The target is a HEPN domain-containing protein from Actinomycetes.

Target sequence: MARWKRGESDVEALLAAGELQKLVGAAANGERLLEKATVTLTTARSAVETDPDSAFVLAYDASRQALTSLLAHQGLRPTTKGGHYAVEQAVRAQFSPGFRQFGALRRRRNELEYPERPGDDATQDEAAEAVDNAQAIIAAAQGLLDQIGMF

Starting minibinder: SIESFEEILKEGKMSVKQVADRMYLSMIVAAFKDKEKLKELAKEFYDILNEYKDEFGDDYEKYKNNFKEFLEEFKEQLGDEYEKLLKKVN

The two are predicted to dock like this:
């Protein structure tokens, strides 16, 4: 599939706002970052029982790396201004509702990094679910990577 | 495969919500790679939504509405199946 037109105006708005930037040449390649996502997920899975908070955060990181790899393969990268939010918005604009779990993972990760109350920590079940969701996101990104054309 | 998702549910390895979330990912990939696979997965998703309605519990309407949104997004890829599935979900 050479071109996917869904979300073009939304992605253009993110570029115009300076929340995304274009990549050209060899930089427009998501393969290495997708490999990194699989390594990150392996670490996340190993930590589920002993450190669920870290396991959840790493599962989120693996998910973000996988989705960022899709954007990189399209020649797109989040800027410092756009951050993780720009990744979510660009993926949402182009593929909704296919990656709906990513937004939920991002919001929960933010809570875990800035806990306001005792008991806000991730449970083992919650961390295991996040790891499984991240695995599914990585698998989907692997399946899409060679199908997505440059933006 | 389609049988793989139903087998996972029958074996109790995953909840119906976890399976539904996985199927969304599989369907989005199929929408880009294989329209016939997309149609197969969408039909299976409807069957699971309908057969396991009670297991979705209070989240049933959310998953049903997400599926309606999916059908609209991939209307062109779904072809004739779009109208058939939309009527069944409504």
């Amino acid at each position: 599939m050479a071109r996917w037109k869904r979300g073009e105006s939304d992605v253009e708005a993110l570029l115009a706002a300076g929340e995304l930037q274009k990549l050209v040449g060899a930089a427009a390649n998501g393969e290495r970052l997708l490999e990194k996502a699989t390594v990150t997920l392996t670490t996340a899975r190993s930590a589920v029982e002993t450190d669920p908070d870290s396991a959840f955060v790493l599962a989120y990181d693996a998910s973000r790396q996988a989705l960022t790899s899709l954007l990189a393969h399209q020649g797109l990268r989040p800027t410092t201004k756009g951050g993780h939010y720009a990744v979510e918005q660009a993926v949402r604009a182009q593929f909704s509702p296919g990656f709906r779990q990513f937004g939920a993972l991002r919001r929960r990760r933010n809570e875990l990094e800035y806990p306001e109350r005792p008991g806000d920590d991730a449970t083992q079940d919650e961390a295991a679910e996040a790891v499984d969701n991240a695995q599914a996101i990585i698998a989907a990104a692997q399946g899409l990577l060679d199908q997505i054309g440059m933006f | 495969s389609i049988e793989s998702f139903e087998e996972i549910l029958k074996e109790g390895k995953m909840s119906v919500k976890q399976v539904a979330d996985r199927m969304y990912l599989s369907m989005i990939v199929a929408a880009f790679k294989d329209k016939e696979k997309l149609k197969e997965l969408a039909k299976e998703f409807y069957d699971i939504l309908n057969e396991y309605k009670d297991e979705f519990g209070d989240d049933y309407e959310k998953y049903k509405n997400n599926f309606k949104e999916f059908l609209e997004e991939f209307k062109e890829q779904l072809g004739d199946e779009y109208e058939k599935l939309l009527k069944k979900v409504n």

All structures and binding changes described here are computational predictions, not experimental observations.

## Variant 1: N66Y

N66Y leaves predicted affinity essentially unchanged. On binder helix 4, N66 only grazes target P97 and R100, whereas tyrosine rests against P97. The fuller contact brings no evident benefit, and the starting design remains the parent.

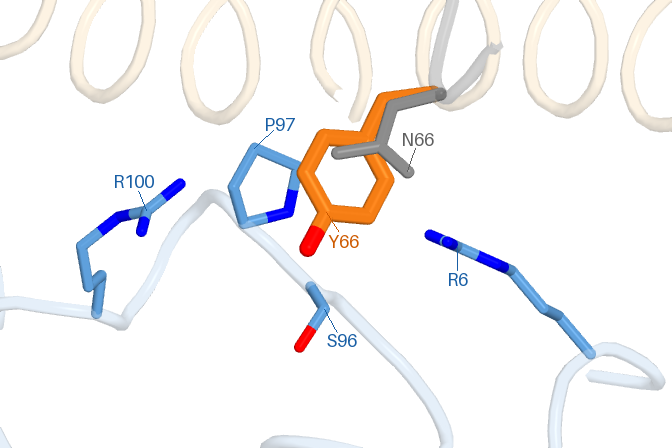
N66Y near target R6, S96, P97 and R100, with the parent overlaid on the new pose (old side chain gray, new orange, target residues blue). Only one of the repeated predictions is pictured each time, with dashes for its possible hydrogen bonds; the text goes by what most predictions agree on, which may be fewer bonds.

## Variant 2: A31V+K62Y

A31V+K62Y is about as good a predicted binder as the parent and is not kept. Position 31, on binder helix 2, has no lasting target contact with either side chain. K62Y removes a positive charge from beside target R100 and adds packing against target P97, but binder D21 loses its salt bridge to R100. These effects may cancel.

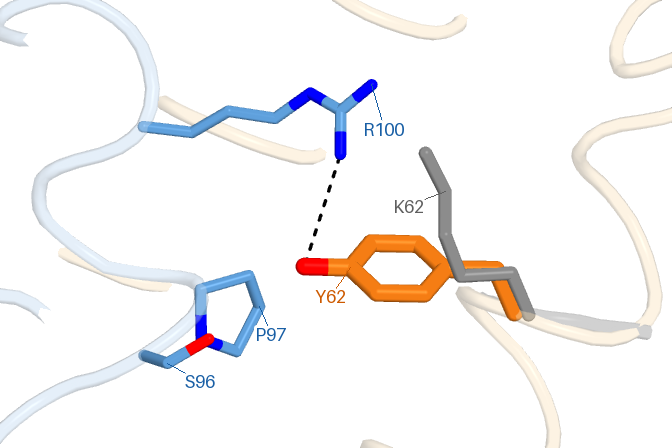
K62Y with target S96, P97 and R100, the parent overlaid on the new pose.

## Variant 3: K62R

With K62R, predicted affinity stays level and the parent stands. Arginine, like lysine, holds a positive charge on helix 4 close to target R100, so any repulsion presumably persists.

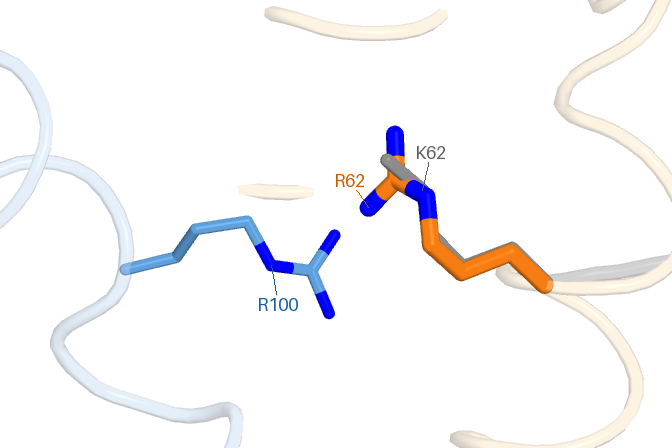
K62R beside target R100, the parent overlaid on the new pose.

## Variant 4: K33N+F74I

K33N+F74I makes no appreciable difference to predicted affinity and is set aside. On helix 2, asparagine takes over the lysine's contact with target Q147. On helix 4, isoleucine meets target W4 as phenylalanine does. Neither contact appears to need the original side chain.

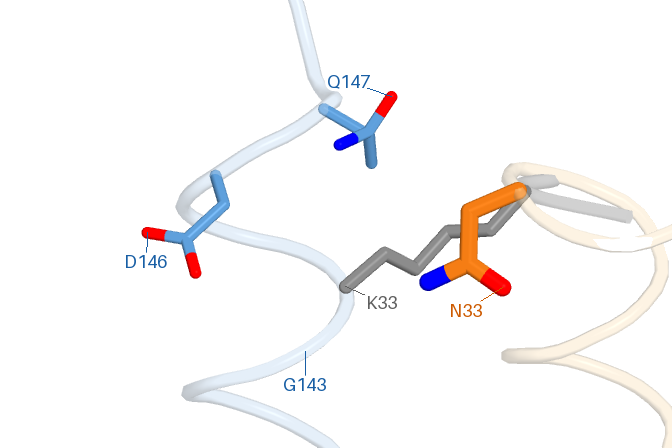
K33N with target G143, D146 and Q147.

## Variant 5: Y24F+Q77E

Y24F+Q77E is a better predicted binder and becomes the parent. Without its hydroxyl, the ring at position 24 on helix 2 still lies against target P97 and also reaches target R100. Neither glutamine nor glutamate at position 77 on helix 4 holds a steady contact here, while binder F74 moves from target W4 to R6. Better seating of the ring is a plausible cause, though the mutations are not tested separately.

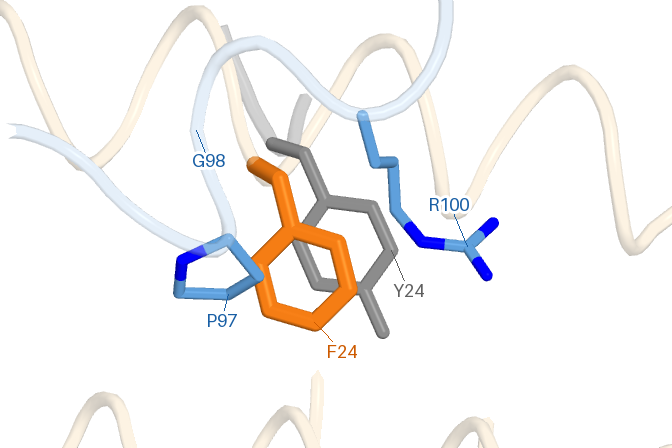
Y24F with target P97, G98 and R100.

## Variant 6: Q18I+F32Y

Predicted affinity is far lower for Q18I+F32Y, which is dropped. Both mutations lie on helix 2. Isoleucine cannot make the hydrogen bond from binder Q18 to target E129, and only brushes that residue and target Q101. Tyrosine at 32 keeps target W4 and Q147 but loses the nonpolar L144. Binder F24, F70 and F74 also come away from target R100, P97 and R6, respectively. Either mutation could be behind this broad loosening.

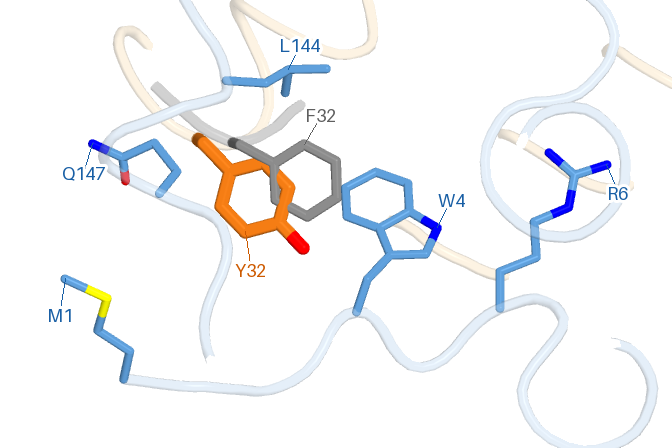
F32Y with target M1, W4, R6, L144 and Q147.

## Variant 7: F74Y

F74Y roughly matches the parent in predicted affinity and is not adopted. Either ring lies against target R6, so the added hydroxyl seems tolerated. Elsewhere, binder I28 picks up target L144, while binder D21 gives up packing against target R100 and Q101.

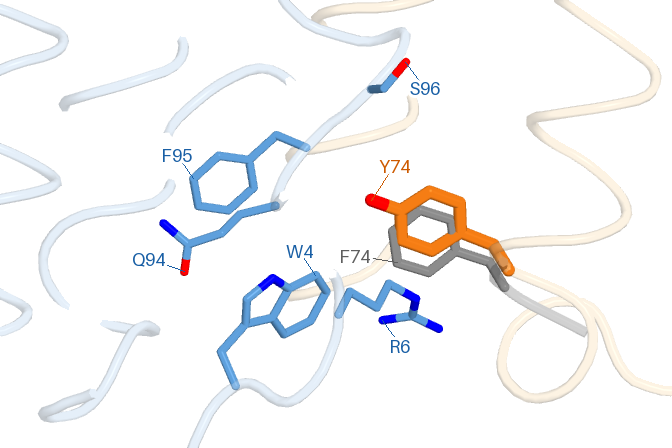
F74Y with target W4, R6, Q94, F95 and S96.

## Variant 8: R22Y+N66V

R22Y+N66V is a much poorer predicted binder, so the parent stays. On helix 2, tyrosine preserves the arginine's contact with target A136 but not its hydrogen bond to target N133. Valine at 66 likewise keeps target P97 but cannot hydrogen-bond to target R100. The bond from binder Q18 to target E129 also disappears. The lost polar contacts probably outweigh new packing between binder V29 and target L144, although each mutation's share is unknown.

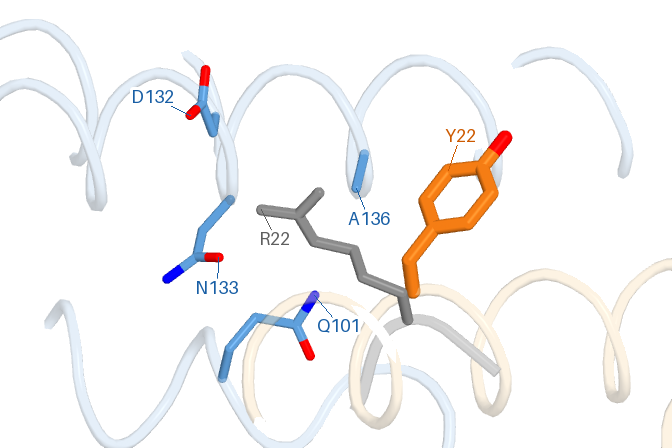
R22Y with target Q101, D132, N133 and A136.

## Variant 9: F32K

F32K lowers predicted affinity and is discarded. Lysine still reaches target W4 and Q147, but loses the ring's contact with target L144. Reduced hydrophobic packing may be responsible, perhaps together with a positive charge brought toward the target's basic N-terminal segment.

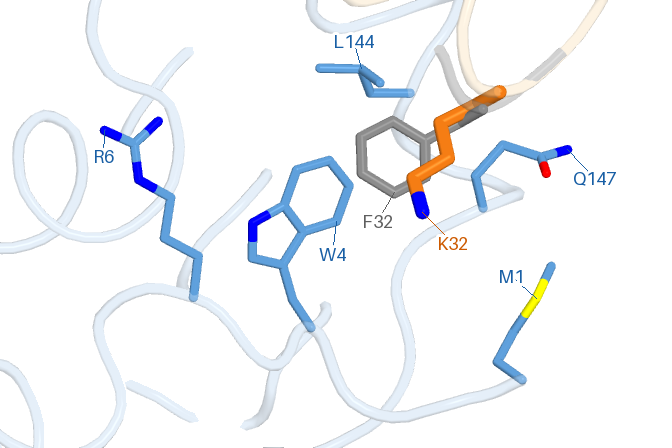
F32K with target M1, W4, R6, L144 and Q147.

## Variant 10: L25I+E73D

L25I+E73D gives a poorer predicted binder and is not carried forward. Binder L25, on helix 2, nestles among target F99, A136, I137 and A140. Isoleucine, which branches closer to the backbone, only skims this hydrophobic patch. On helix 4, aspartate at 73 retains the salt bridge to target R6. The contacts point to looser packing at 25, but a cost from E73D cannot be excluded.

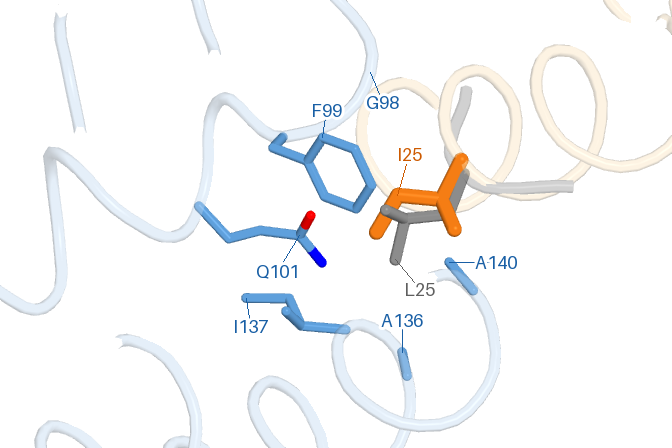
L25I with target G98, F99, Q101, A136, I137 and A140.

## Variant 11: V29R+F74L

For V29R+F74L, predicted affinity is much lower, and the parent is retained. Binder V29, on helix 2, fits against the small target residues A140 and G143. Arginine makes only glancing contact with target A139 and G143, suggesting that a long, charged side chain suits this surface poorly. Leucine at 74 trades target R6 for W4 and may also contribute. Binder E69 gains a salt bridge to R6, but binder F24 loses target R100.

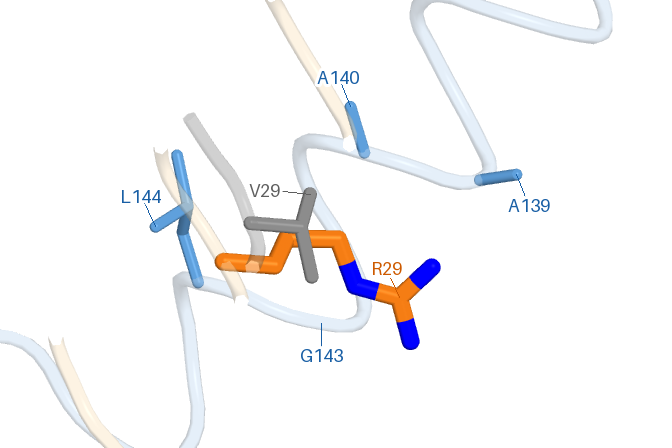
V29R with target A139, A140, G143 and L144.

## Variant 12: K62E+F74Y

K62E+F74Y has higher predicted affinity and takes over as the parent. Reversing the charge at 62 turns a likely repulsion from target R100 into a salt bridge. Tyrosine at 74 stays against target R6, and binder R22 gains packing against target D132. Because F74Y alone is neutral in the same parent, the gain most likely comes from K62E.

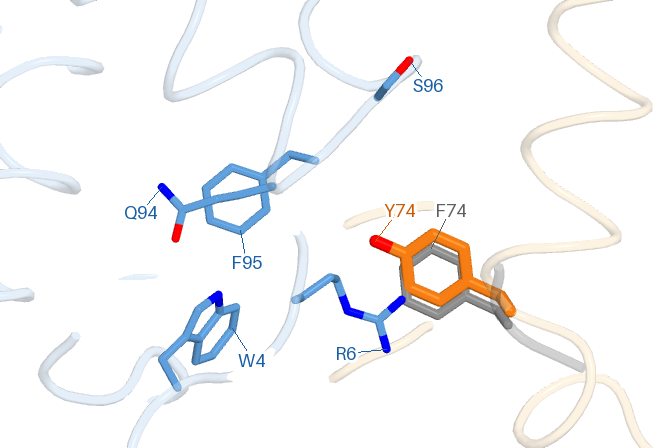
F74Y with target W4, R6, Q94, F95 and S96.

## Variant 13: I2K+N66D

I2K+N66D yields a better predicted binder, and both mutations are carried forward. Position 2 lies in a binder loop with no persistent target contact before or after. Aspartate at 66 is nearly the shape of asparagine and still rests on target P97, but its charge converts the hydrogen bond with target R100 into a salt bridge. That is the likelier source of the gain, although N66D is not tested alone.

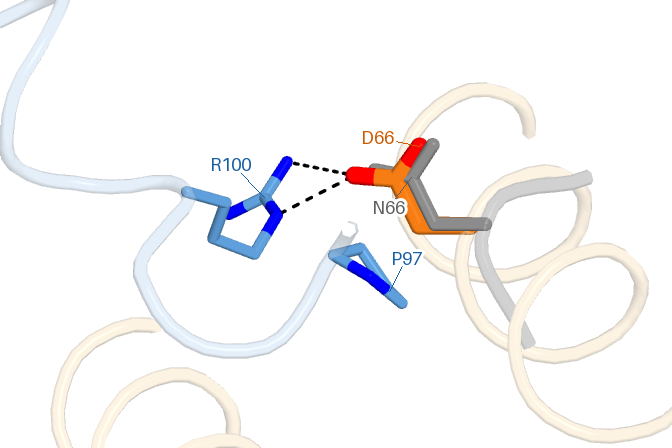
N66D with target P97 and R100.

## Variant 14: F24L+V29I

F24L+V29I sharply lowers predicted affinity and is rejected. Leucine at 24 keeps target R100 but loses P97 and G98, the loop residues covered by the flat ring. Isoleucine at 29 keeps target A140 but loses G143 and L144, despite its extra carbon. Binder L25 also parts from target I137. Both mutations preserve hydrophobicity, so shape seems to matter at one or both positions.

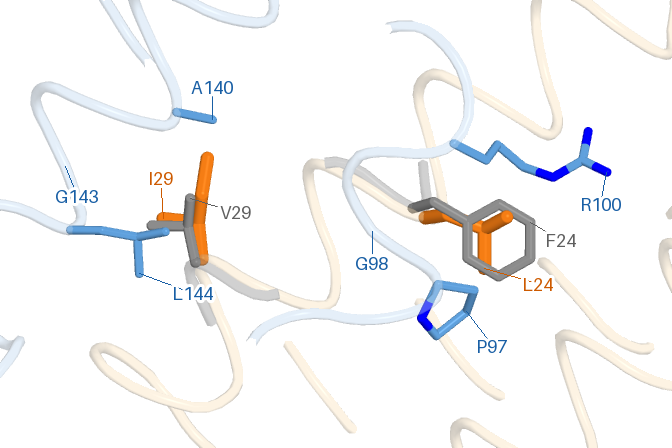
F24L+V29I with target P97, G98, R100, A140, G143 and L144.

## Variant 15: F32E

Predicted affinity holds about steady with F32E, and the parent is unchanged. Phenylalanine touches target W4, F95, L144 and Q147. Glutamate instead lies against target W4 and K5 and hydrogen-bonds to the backbone of K5 and R6. The binder shifts its pose, and its R22 loses hydrogen bonds to target D132 and N133. The new backbone bonds, which a lysine side chain could not accept, may offset these losses.

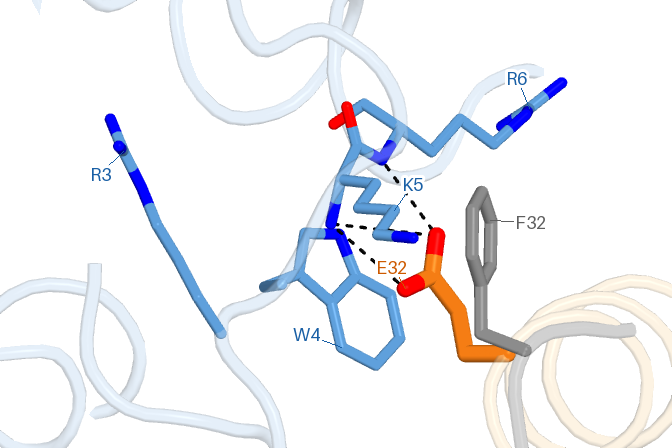
F32E with target R3, W4, K5 and R6, the parent overlaid on the new pose.

## Variant 16: L25F+E73D

L25F+E73D is a far poorer predicted binder and is not kept. Phenylalanine retains the leucine's partners and adds target G98, yet binder F24 loses target G98 and R100, and binder D21 loses its salt bridge to R100. The larger ring may displace its neighbours. This time the shorter aspartate at 73 also forfeits the salt bridge and backbone hydrogen bond to target R6, so either mutation could be costly.

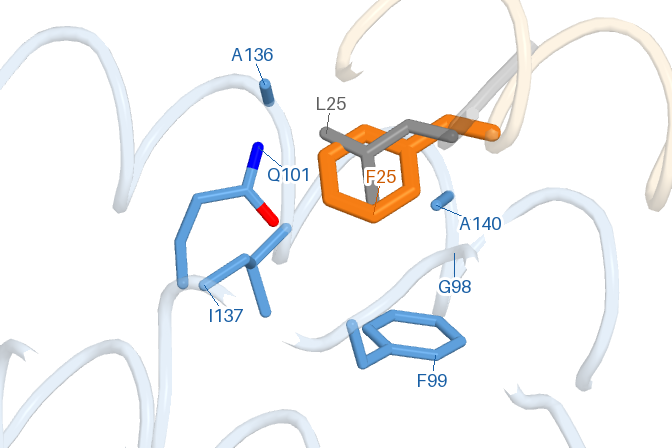
L25F with target G98, F99, Q101, A136, I137 and A140.

## Variant 17: I28L

With I28L, predicted affinity is higher, and the mutation is kept. Isoleucine on helix 2 contacts target F95 and G98, and leucine extends that reach to F99 and L144. Moving the branch outward apparently fills more of the hydrophobic space between the target's loop and helix. Binder E69 also gains contact with target S96, while binder F32 leaves target F95.

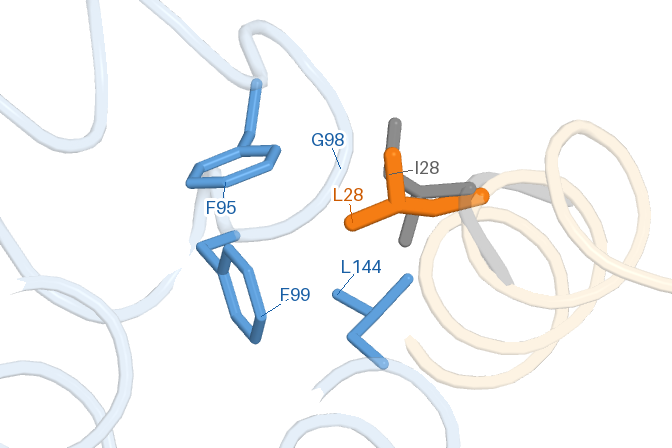
I28L with target F95, G98, F99 and L144.

## The resulting design

The best design carries I2K+Y24F+I28L+K62E+N66D+F74Y+Q77E and is a far better predicted binder than the start, with a confidently modelled interface.

Final sequence: SKESFEEILKEGKMSVKQVADRMFLSMLVAAFKDKEKLKELAKEFYDILNEYKDEFGDDYEEYKNDFKEFLEEYKEELGDEYEKLLKKVN

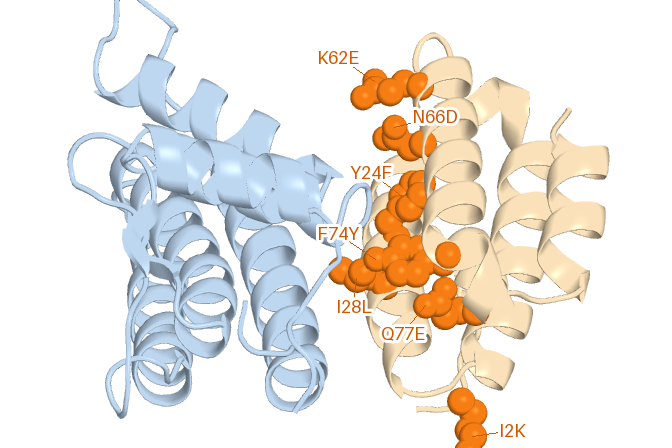
The whole final complex, with the target pale blue, the binder pale orange and side chains that differ from the start as orange spheres.

## What this target wants

The predictions favor a closely fitted hydrophobic face on binder helix 2. F24 covers target P97 and G98, and L25 sits among target F99, A136, I137 and A140. L28 spans target F95 to L144, and the compact V29 meets target A140 and G143. Binder F32 adds packing against target W4, L144 and Q147, though glutamate does about as well in a shifted pose.

They also favor acidic side chains around the target's arginines. Binder D21, E62 and D66 form salt bridges with target R100, while binder E73 and, in the final model, E77 pair with target R6. Polar residues seem worth retaining at binder positions 18 and 22, opposite target E129 and D132. Binder positions 33 and 74 appear more permissive.

The models argue against lysine at binder position 32, and prefer leucine to isoleucine at 28 and an acid to a base at 62. Other mutations to avoid include a smaller side chain at 24, isoleucine or phenylalanine at 25, larger residues at 29, tyrosine at 32, a shorter acid at 73, and hydrophobic replacements at 18, 22 or 66. Those warnings rest on paired mutations, so their individual costs remain uncertain, and tyrosine alone is tolerated at 66 in the starting design.